# Side-chain replacements in a minibinder against a Rossellomorea SCP2 domain-containing protein

The target is an SCP2 domain-containing protein from Rossellomorea, possibly a single domain of it.

Target sequence: MINHLETLIEQCRSKYHLQLLFPSNPFILDFQCEDQRYTISLSNKECKIVEDPMAHDPQFVIQGNEDMIACLLEGEELLSRMVENNQLDIKGGYRQLLFIESVLWLTRPVVKETVEI

Starting binder sequence: SERRYRRALVRLAEEAEAAGPKLLGLFKILLVAIPSSKLGQSPKTLFKILLKPYVADDLVETGEAEGKSWDEFKKAVKKRAKKIYKRFERLVAQ

A model of the two together, with the target as the first chain:
Amino acid sequence: MINHLETLIEQCRSKYHLQLLFPSNPFILDFQCEDQRYTISLSNKECKIVEDPMAHDPQFVIQGNEDMIACLLEGEELLSRMVENNQLDIKGGYRQLLFIESVLWLTRPVVKETVEI
Amino acid sequence: SERRYRRALVRLAEEAEAAGPKLLGLFKILLVAIPSSKLGQSPKTLFKILLKPYVADDLVETGEAEGKSWDEFKKAVKKRAKKIYKRFERLVAQ
Repeated sequence: MINHLETLIEQCRSKYHLQLLFPSNPFILDFQCEDQRYTISLSNKECKIVEDPMAHDPQFVIQGNEDMIACLLEGEELLSRMVENNQLDIKGGYRQLLFIESVLWLTRPVVKETVEI
Repeated sequence: SERRYRRALVRLAEEAEAAGPKLLGLFKILLVAIPSSKLGQSPKTLFKILLKPYVADDLVETGEAEGKSWDEFKKAVKKRAKKIYKRFERLVAQ
């Protein structure tokens, strides 16, 4: 879990064109897996794993078992597809889902030739 | 090629100037990002993956999302994104 999130944050930091997509006010995203909660913060100033998740109200929550969240973070499938297939649950709006889906796809460690949307 | 994609994006930006401030922002970002990107994606793929979130933002800005259910909003986003993508493809082919 944590290793996938570290990779995601490194991609967000190193791909400077992605920072053009990020808001100035931090976007707070939760990953909830079994008894674990991981929070990330994305903004055009800083992308990081949040050390104290209890201190933030998330704007979007992704819930699932460890295997399904790993599948998502490895870029094997789009977030919207995994939600439609009941592999993951989400809390938040459709706008937030679309934003996070794009970020996760563009930062995935395995690059696919095409995207079906 | 890349030159045709850039010309298409310029044309879309001109069309969006009056009707879609978030989409205008997207096309400007793509014009900067495509030639130098380490995103590992073709210009067509970048357009496809980024189009829907910006369409959704514009629908909210114009009030067109007001009163819609999740499914209605999703359908509205998909419909407009398909229309814009078809326009983009036609412009690239010119």

All structures, and all gains, losses and unchanged outcomes described here, are computed rather than measured.

## Lys38Glu + Lys48Leu

Binder Lys38, in a loop, grazes target Lys15, while Lys48 in helix 3 hydrogen-bonds to the backbone of target Val115. The candidate ranks far worse than the starting design, which remains the incumbent. It cannot be placed reliably on the target. Leucine has no side-chain hydrogen-bond donor, but the effects of the two replacements cannot be separated.

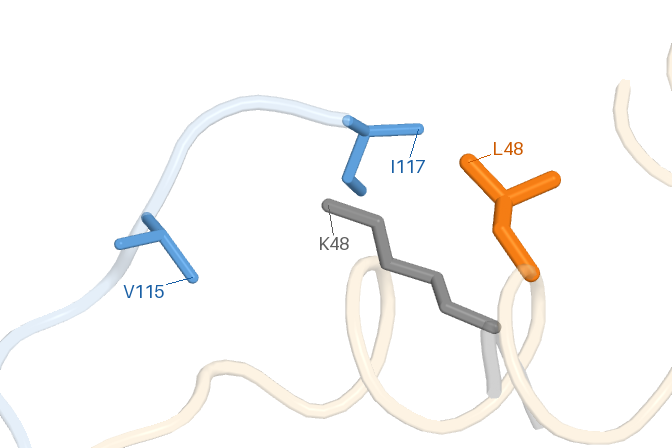
Lys48Leu near target Val115 and Ile117, with the old side chain gray, the new one orange and target residues blue. In every panel, a dashed line is a polar contact in that particular model; the text follows the consensus of the predictions, so the two can differ.

## Leu39Glu

Binder loop residue Leu39 rests against target Lys15 and Leu18. With glutamate here, the modelled interface deteriorates. Glu39 forms a salt bridge with Lys15 but does not contact Leu18, and the binder's Lys48 hydrogen bond disappears. The charge pair probably fails to compensate for the lost nonpolar contact.

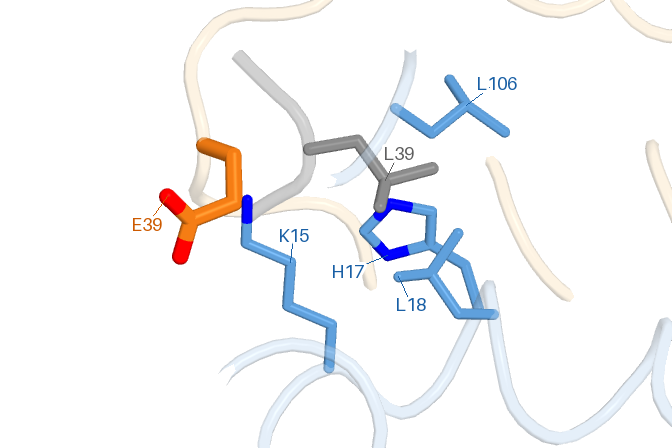
Leu39Glu with target Lys15, His17, Leu18 and Leu106.

## Ser37Ala + Lys52Val

Ser37 in the binder loop lies at the fringe of target His17, and Lys52 in helix 3 lies against target Leu98 and Ile117. This candidate is a much poorer predicted binder, and its binding mode is unresolved. Short, branched valine may lack the reach of lysine's aliphatic chain, although Ser37Ala could also contribute.

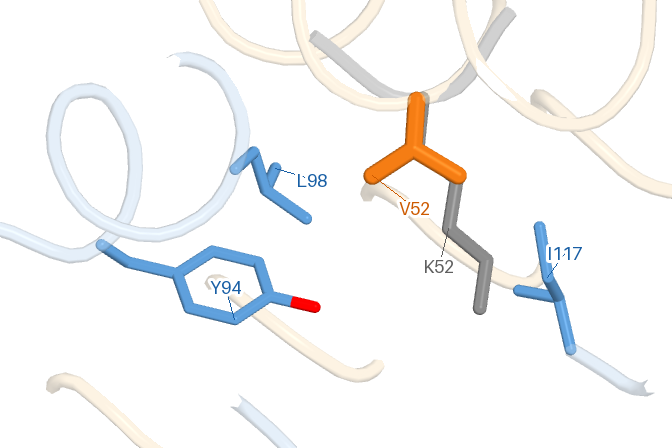
Lys52Val, superimposed on the earlier design's pose, with target Tyr94, Leu98 and Ile117.

## Lys48Leu + Lys52Phe

Both replacements fall in binder helix 3, where Lys48 bonds to the target's Val115 backbone and Lys52 contacts its Leu98 and Ile117. The pair is predicted to be strongly deleterious. No dependable arrangement of the complex emerges, so greater hydrophobicity beside these nonpolar target residues appears insufficient by itself.

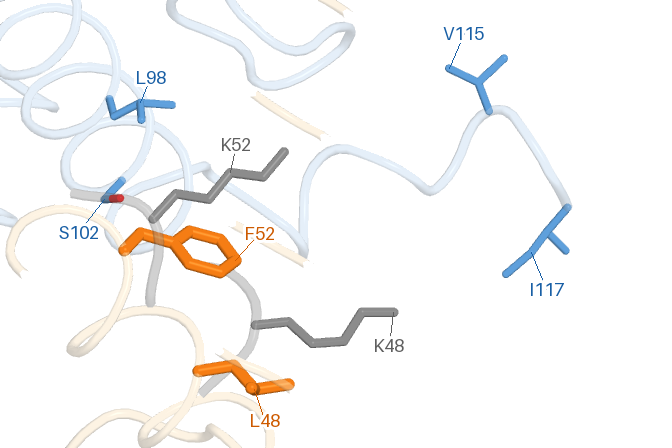
Lys48Leu + Lys52Phe with target Leu98, Ser102, Val115 and Ile117.

## Pro53Ala

Pro53, within binder helix 3, sits against target Leu98. The alanine candidate ranks worse. Ala53 still meets Leu98, but binder Ala33 loses target His17, Ile49 loses target Leu106, and the Lys48 hydrogen bond breaks. Alanine usually suits helices better, yet proline may shape this one in a way that positions other contacts.

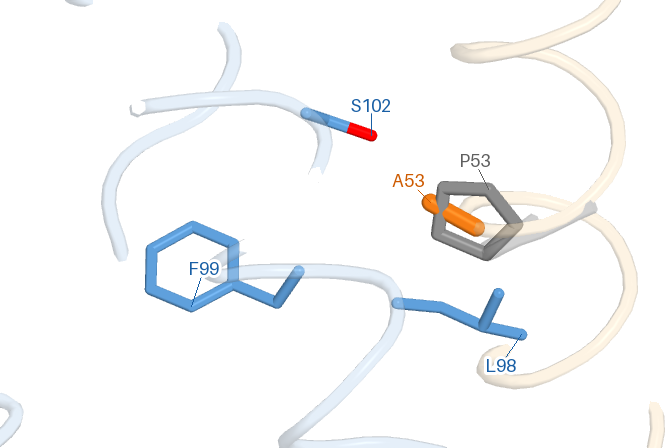
Pro53Ala with target Leu98, Phe99 and Ser102.

## Gln41Trp

Binder loop residue Gln41 makes only marginal contact with target Trp105, Leu106, Arg108, Val111 and Lys112. The replacement yields a poorer predicted binder. Trp41 settles against Leu106 and Arg108, while binder Leu39 loses target Lys15, suggesting that the bulky ring gains its contacts by disturbing the loop.

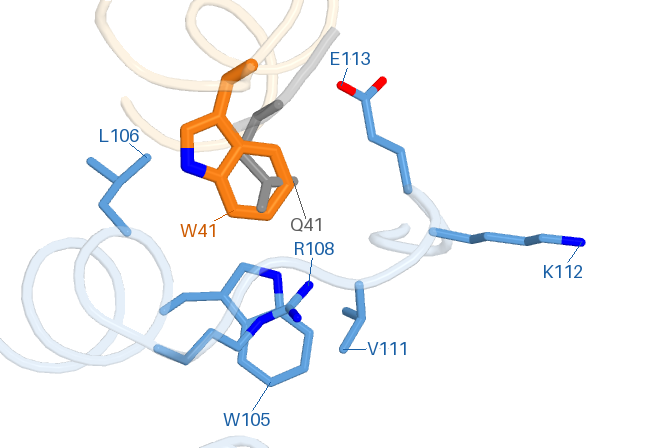
Gln41Trp with nearby target residues, including Trp105, Leu106 and Arg108.

## Ala33Val + Ala56Gly

Ala33 in binder helix 2 contacts target His17, and Ala56 in helix 3 brushes target Arg95 and Leu98. The modelled interface deteriorates sharply, leaving the binder's position uncertain. Valine might crowd His17 and glycine might loosen helix 3, but neither effect is isolated.

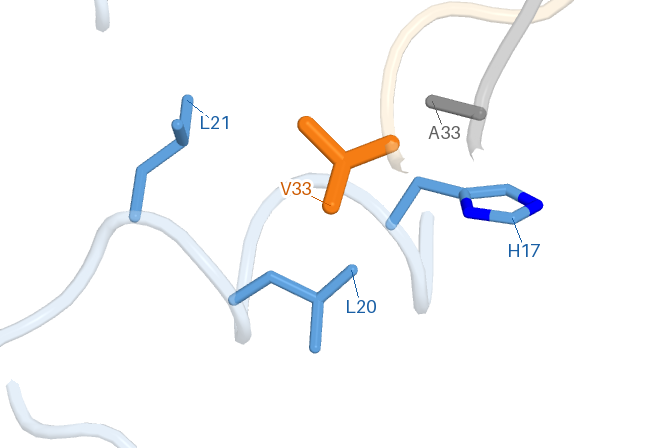
Ala33Val, overlaid on the earlier design's pose, with target His17, Leu20 and Leu21.

## Trp70Phe + Phe73Leu

In binder helix 4, Trp70 covers target Ile90, Gly93, Tyr94 and Leu97, while Phe73 contacts target Tyr94 and Arg95. The candidate ranks better and becomes the incumbent, carrying both replacements forward.

Phe70 retains Ile90, Gly93 and Tyr94, and Leu73 retains Tyr94. Smaller hydrophobic side chains may fit more comfortably around this tyrosine, though neither earns individual credit. The binder's Ala33 contact and Lys48 hydrogen bond also vanish, so their loss alone is unlikely to explain earlier declines.

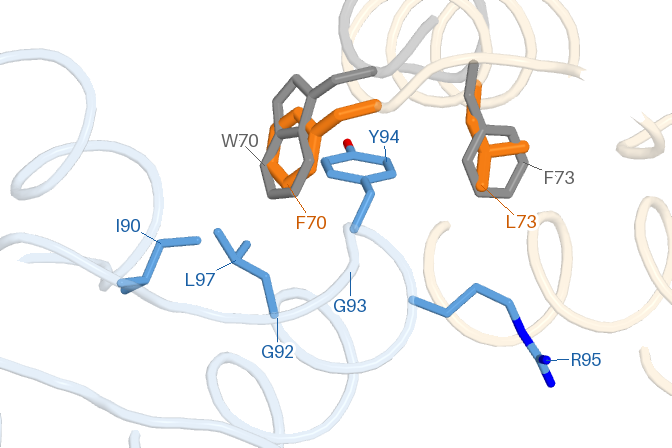
Trp70Phe + Phe73Leu with the target segment that includes Ile90, Gly93, Tyr94 and Leu97.

## Ile49Phe + Leu50Pro

In binder helix 3, Ile49 contacts target Ser102 and Trp105 and hydrogen-bonds to Ser102 through its backbone, while Leu50 meets target Leu21. The candidate ranks far worse than the incumbent and has no well-defined placement. Phenylalanine may be too bulky, or a second proline may distort the helix.

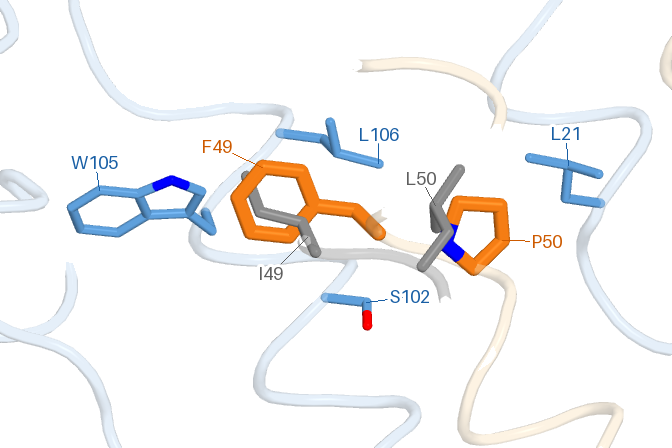
Ile49Phe + Leu50Pro with target Leu21, Ser102, Trp105 and Leu106.

## Lys78Glu

Lys78 in binder helix 4 has no persistent contact with the target. Reversing its charge is predicted to be beneficial, and Glu78 joins the incumbent. It lies near target Glu84, a like-charge pairing that does not explain the gain. Elsewhere, binder Lys48 and Tyr85 now contact target Ile117, so the benefit may be indirect.

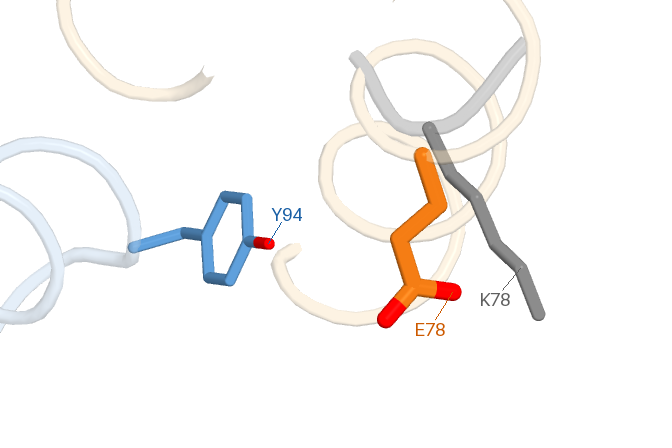
Lys78Glu with target Tyr94.

## Leu39Glu + Pro53Ala

In the incumbent, binder loop residue Leu39 touches target Lys15, and Pro53 in helix 3 touches target Leu98. The combination ranks worse, as each replacement did alone. Ala53 keeps Leu98, but Glu39 moves to target Val110. Contacts appear with target His17, Leu20 and Trp105, while hydrogen bonds from binder Gln41 to target Arg108 and from Ile49 to target Ser102 disappear, suggesting a less favorable seating.

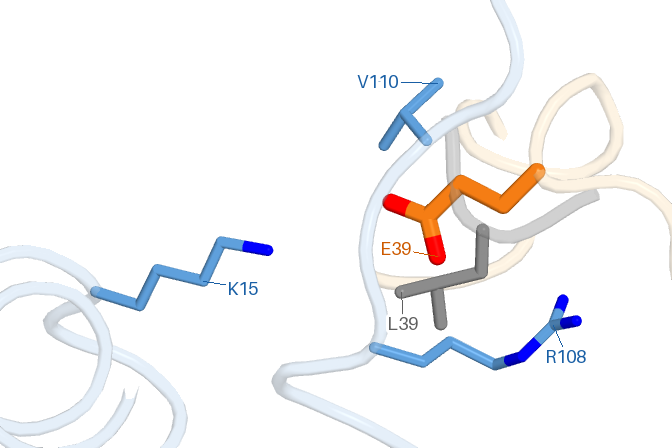
Leu39Glu, with the old binder overlaid on the new pose, beside target Lys15, Arg108 and Val110.

## Leu46Ala + Ile49Gln

Leu46 in binder helix 3 skims target Leu106, while Ile49 contacts target Ser102, Trp105 and Leu106 and makes its backbone hydrogen bond. The pair is predicted to be strongly deleterious. Ala46 has no lasting partner, Gln49 keeps only Trp105, and binder Leu50 loses target Leu21. Shrinking one side chain and making the other polar probably leaves this hydrophobic surface poorly covered.

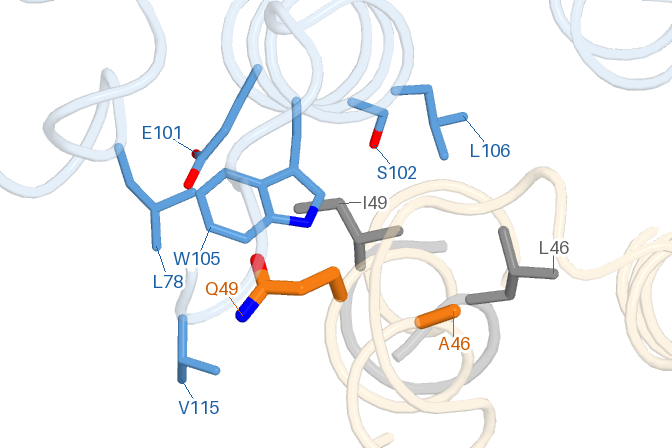
Leu46Ala + Ile49Gln with target residues including Ser102, Trp105 and Leu106.

## Lys52Val + Lys74Ile

Lys52 in binder helix 3 lies along target Leu98 and Ile117, and Lys74 in helix 4 contacts target Tyr94 and forms a salt bridge with target Glu84. The result is a far poorer predicted binder whose orientation is undetermined. Isoleucine cannot form the salt bridge, but Lys52Val, present in an earlier steep decline, may also be responsible.

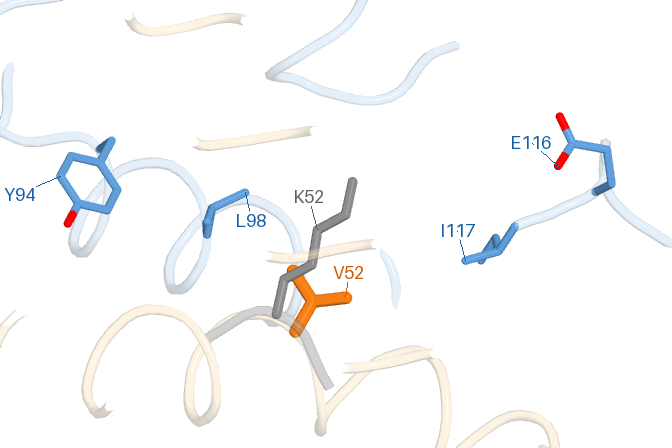
Lys52Val with target Tyr94, Leu98, Glu116 and Ile117.

## Lys52Asn + Leu73Met

Binder Lys52 again starts against target Leu98 and Ile117, with Leu73 in helix 4 against target Tyr94. The modelled interface deteriorates. Met73 preserves Tyr94, whereas Asn52 reaches only Leu98, and the binder's Ile49 loses target Leu106. Lysine's long, flexible chain may suit position 52 best, although it is never replaced alone.

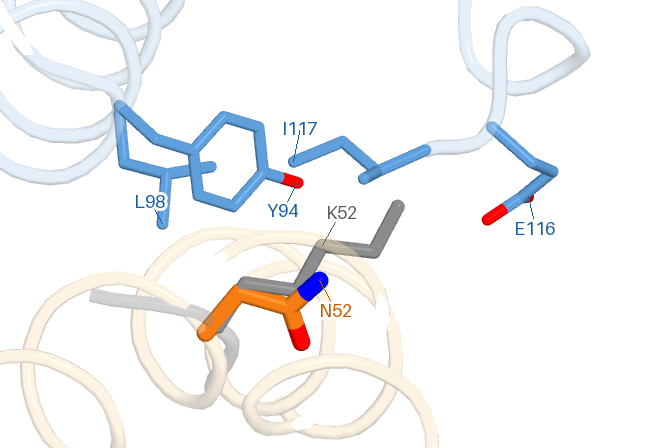
Lys52Asn with target Tyr94, Leu98, Glu116 and Ile117.

## Ser36Ala + Lys68Phe

Ser36 and Lys68 occupy binder loops, and neither contacts the target consistently in the incumbent. The candidate is a better predicted binder, and both replacements are carried forward. Neither new side chain has a steady target partner. However, binder Leu39 gains target Leu18, Leu46 gains target Leu106, and Glu61 forms a salt bridge with target Arg95, while Tyr85 loses target Ile117. The pair may act indirectly through loop conformation.

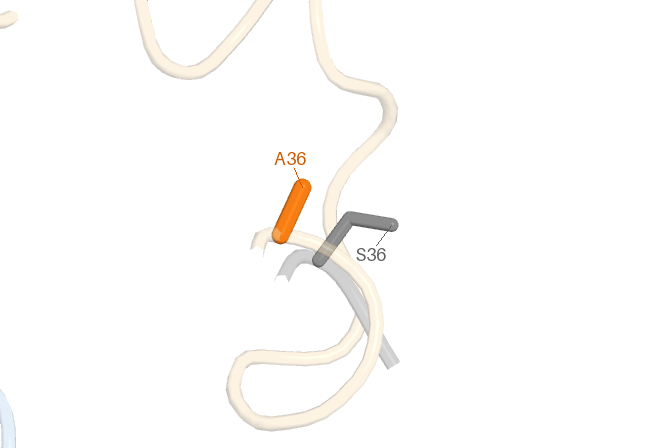
Ser36Ala, with no target residue near enough to be shown.

## Ile49Glu + Val60Leu

In binder helix 3, Ile49 engages target Ser102, Trp105 and Leu106, and Val60 rests on target Arg95. This candidate ranks far worse. Leu60 retains Arg95, and Glu49 keeps Trp105 and the backbone bond to Ser102 but loses Leu106. Binder Ala33 and Ile34 also lose target His17. A charge on this nonpolar patch is a plausible cause, although Val60Leu cannot be excluded.

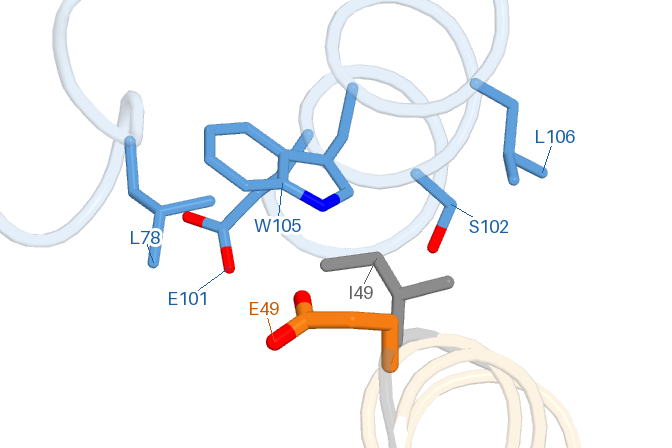
Ile49Glu with target residues including Glu101, Ser102, Trp105 and Leu106.

## Final design and the target's preferences

The best design carries Ser36Ala + Lys68Phe + Trp70Phe + Phe73Leu + Lys78Glu. It ranks far better than the start, and its interface is predicted with confidence.

Final binder sequence: SERRYRRALVRLAEEAEAAGPKLLGLFKILLVAIPASKLGQSPKTLFKILLKPYVADDLVETGEAEGFSFDELKKAVEKRAKKIYKRFERLVAQ

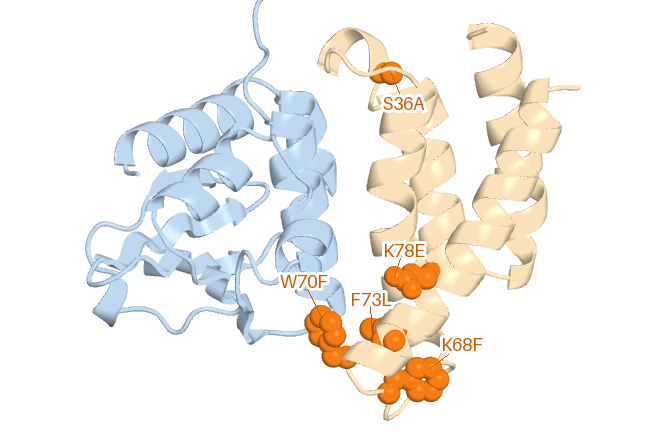
The final complex, with the target pale blue, the binder pale orange and side chains that differ from the start as orange spheres.

The predictions favor aliphatic side chains at binder positions 46, 49 and 50, covering target Leu21, Trp105 and Leu106, with Lys52 and Pro53 against target Leu98. In helix 4, they favor the smaller hydrophobic pair Phe70 and Leu73 around target Tyr94. Binder Leu39 covers target Lys15 and Leu18, while Ala33 and its neighbors meet target His17. The best model also pairs binder Asp57 and Glu61 with target Arg95, Lys74 with target Glu84, and Gln41 with target Arg108.

Single replacements argue against glutamate at binder position 39, tryptophan at 41 and alanine at 53. Paired replacements argue, less directly, against polar or aromatic residues at 49, proline at 50, and removing the lysines at 48, 52 or 74.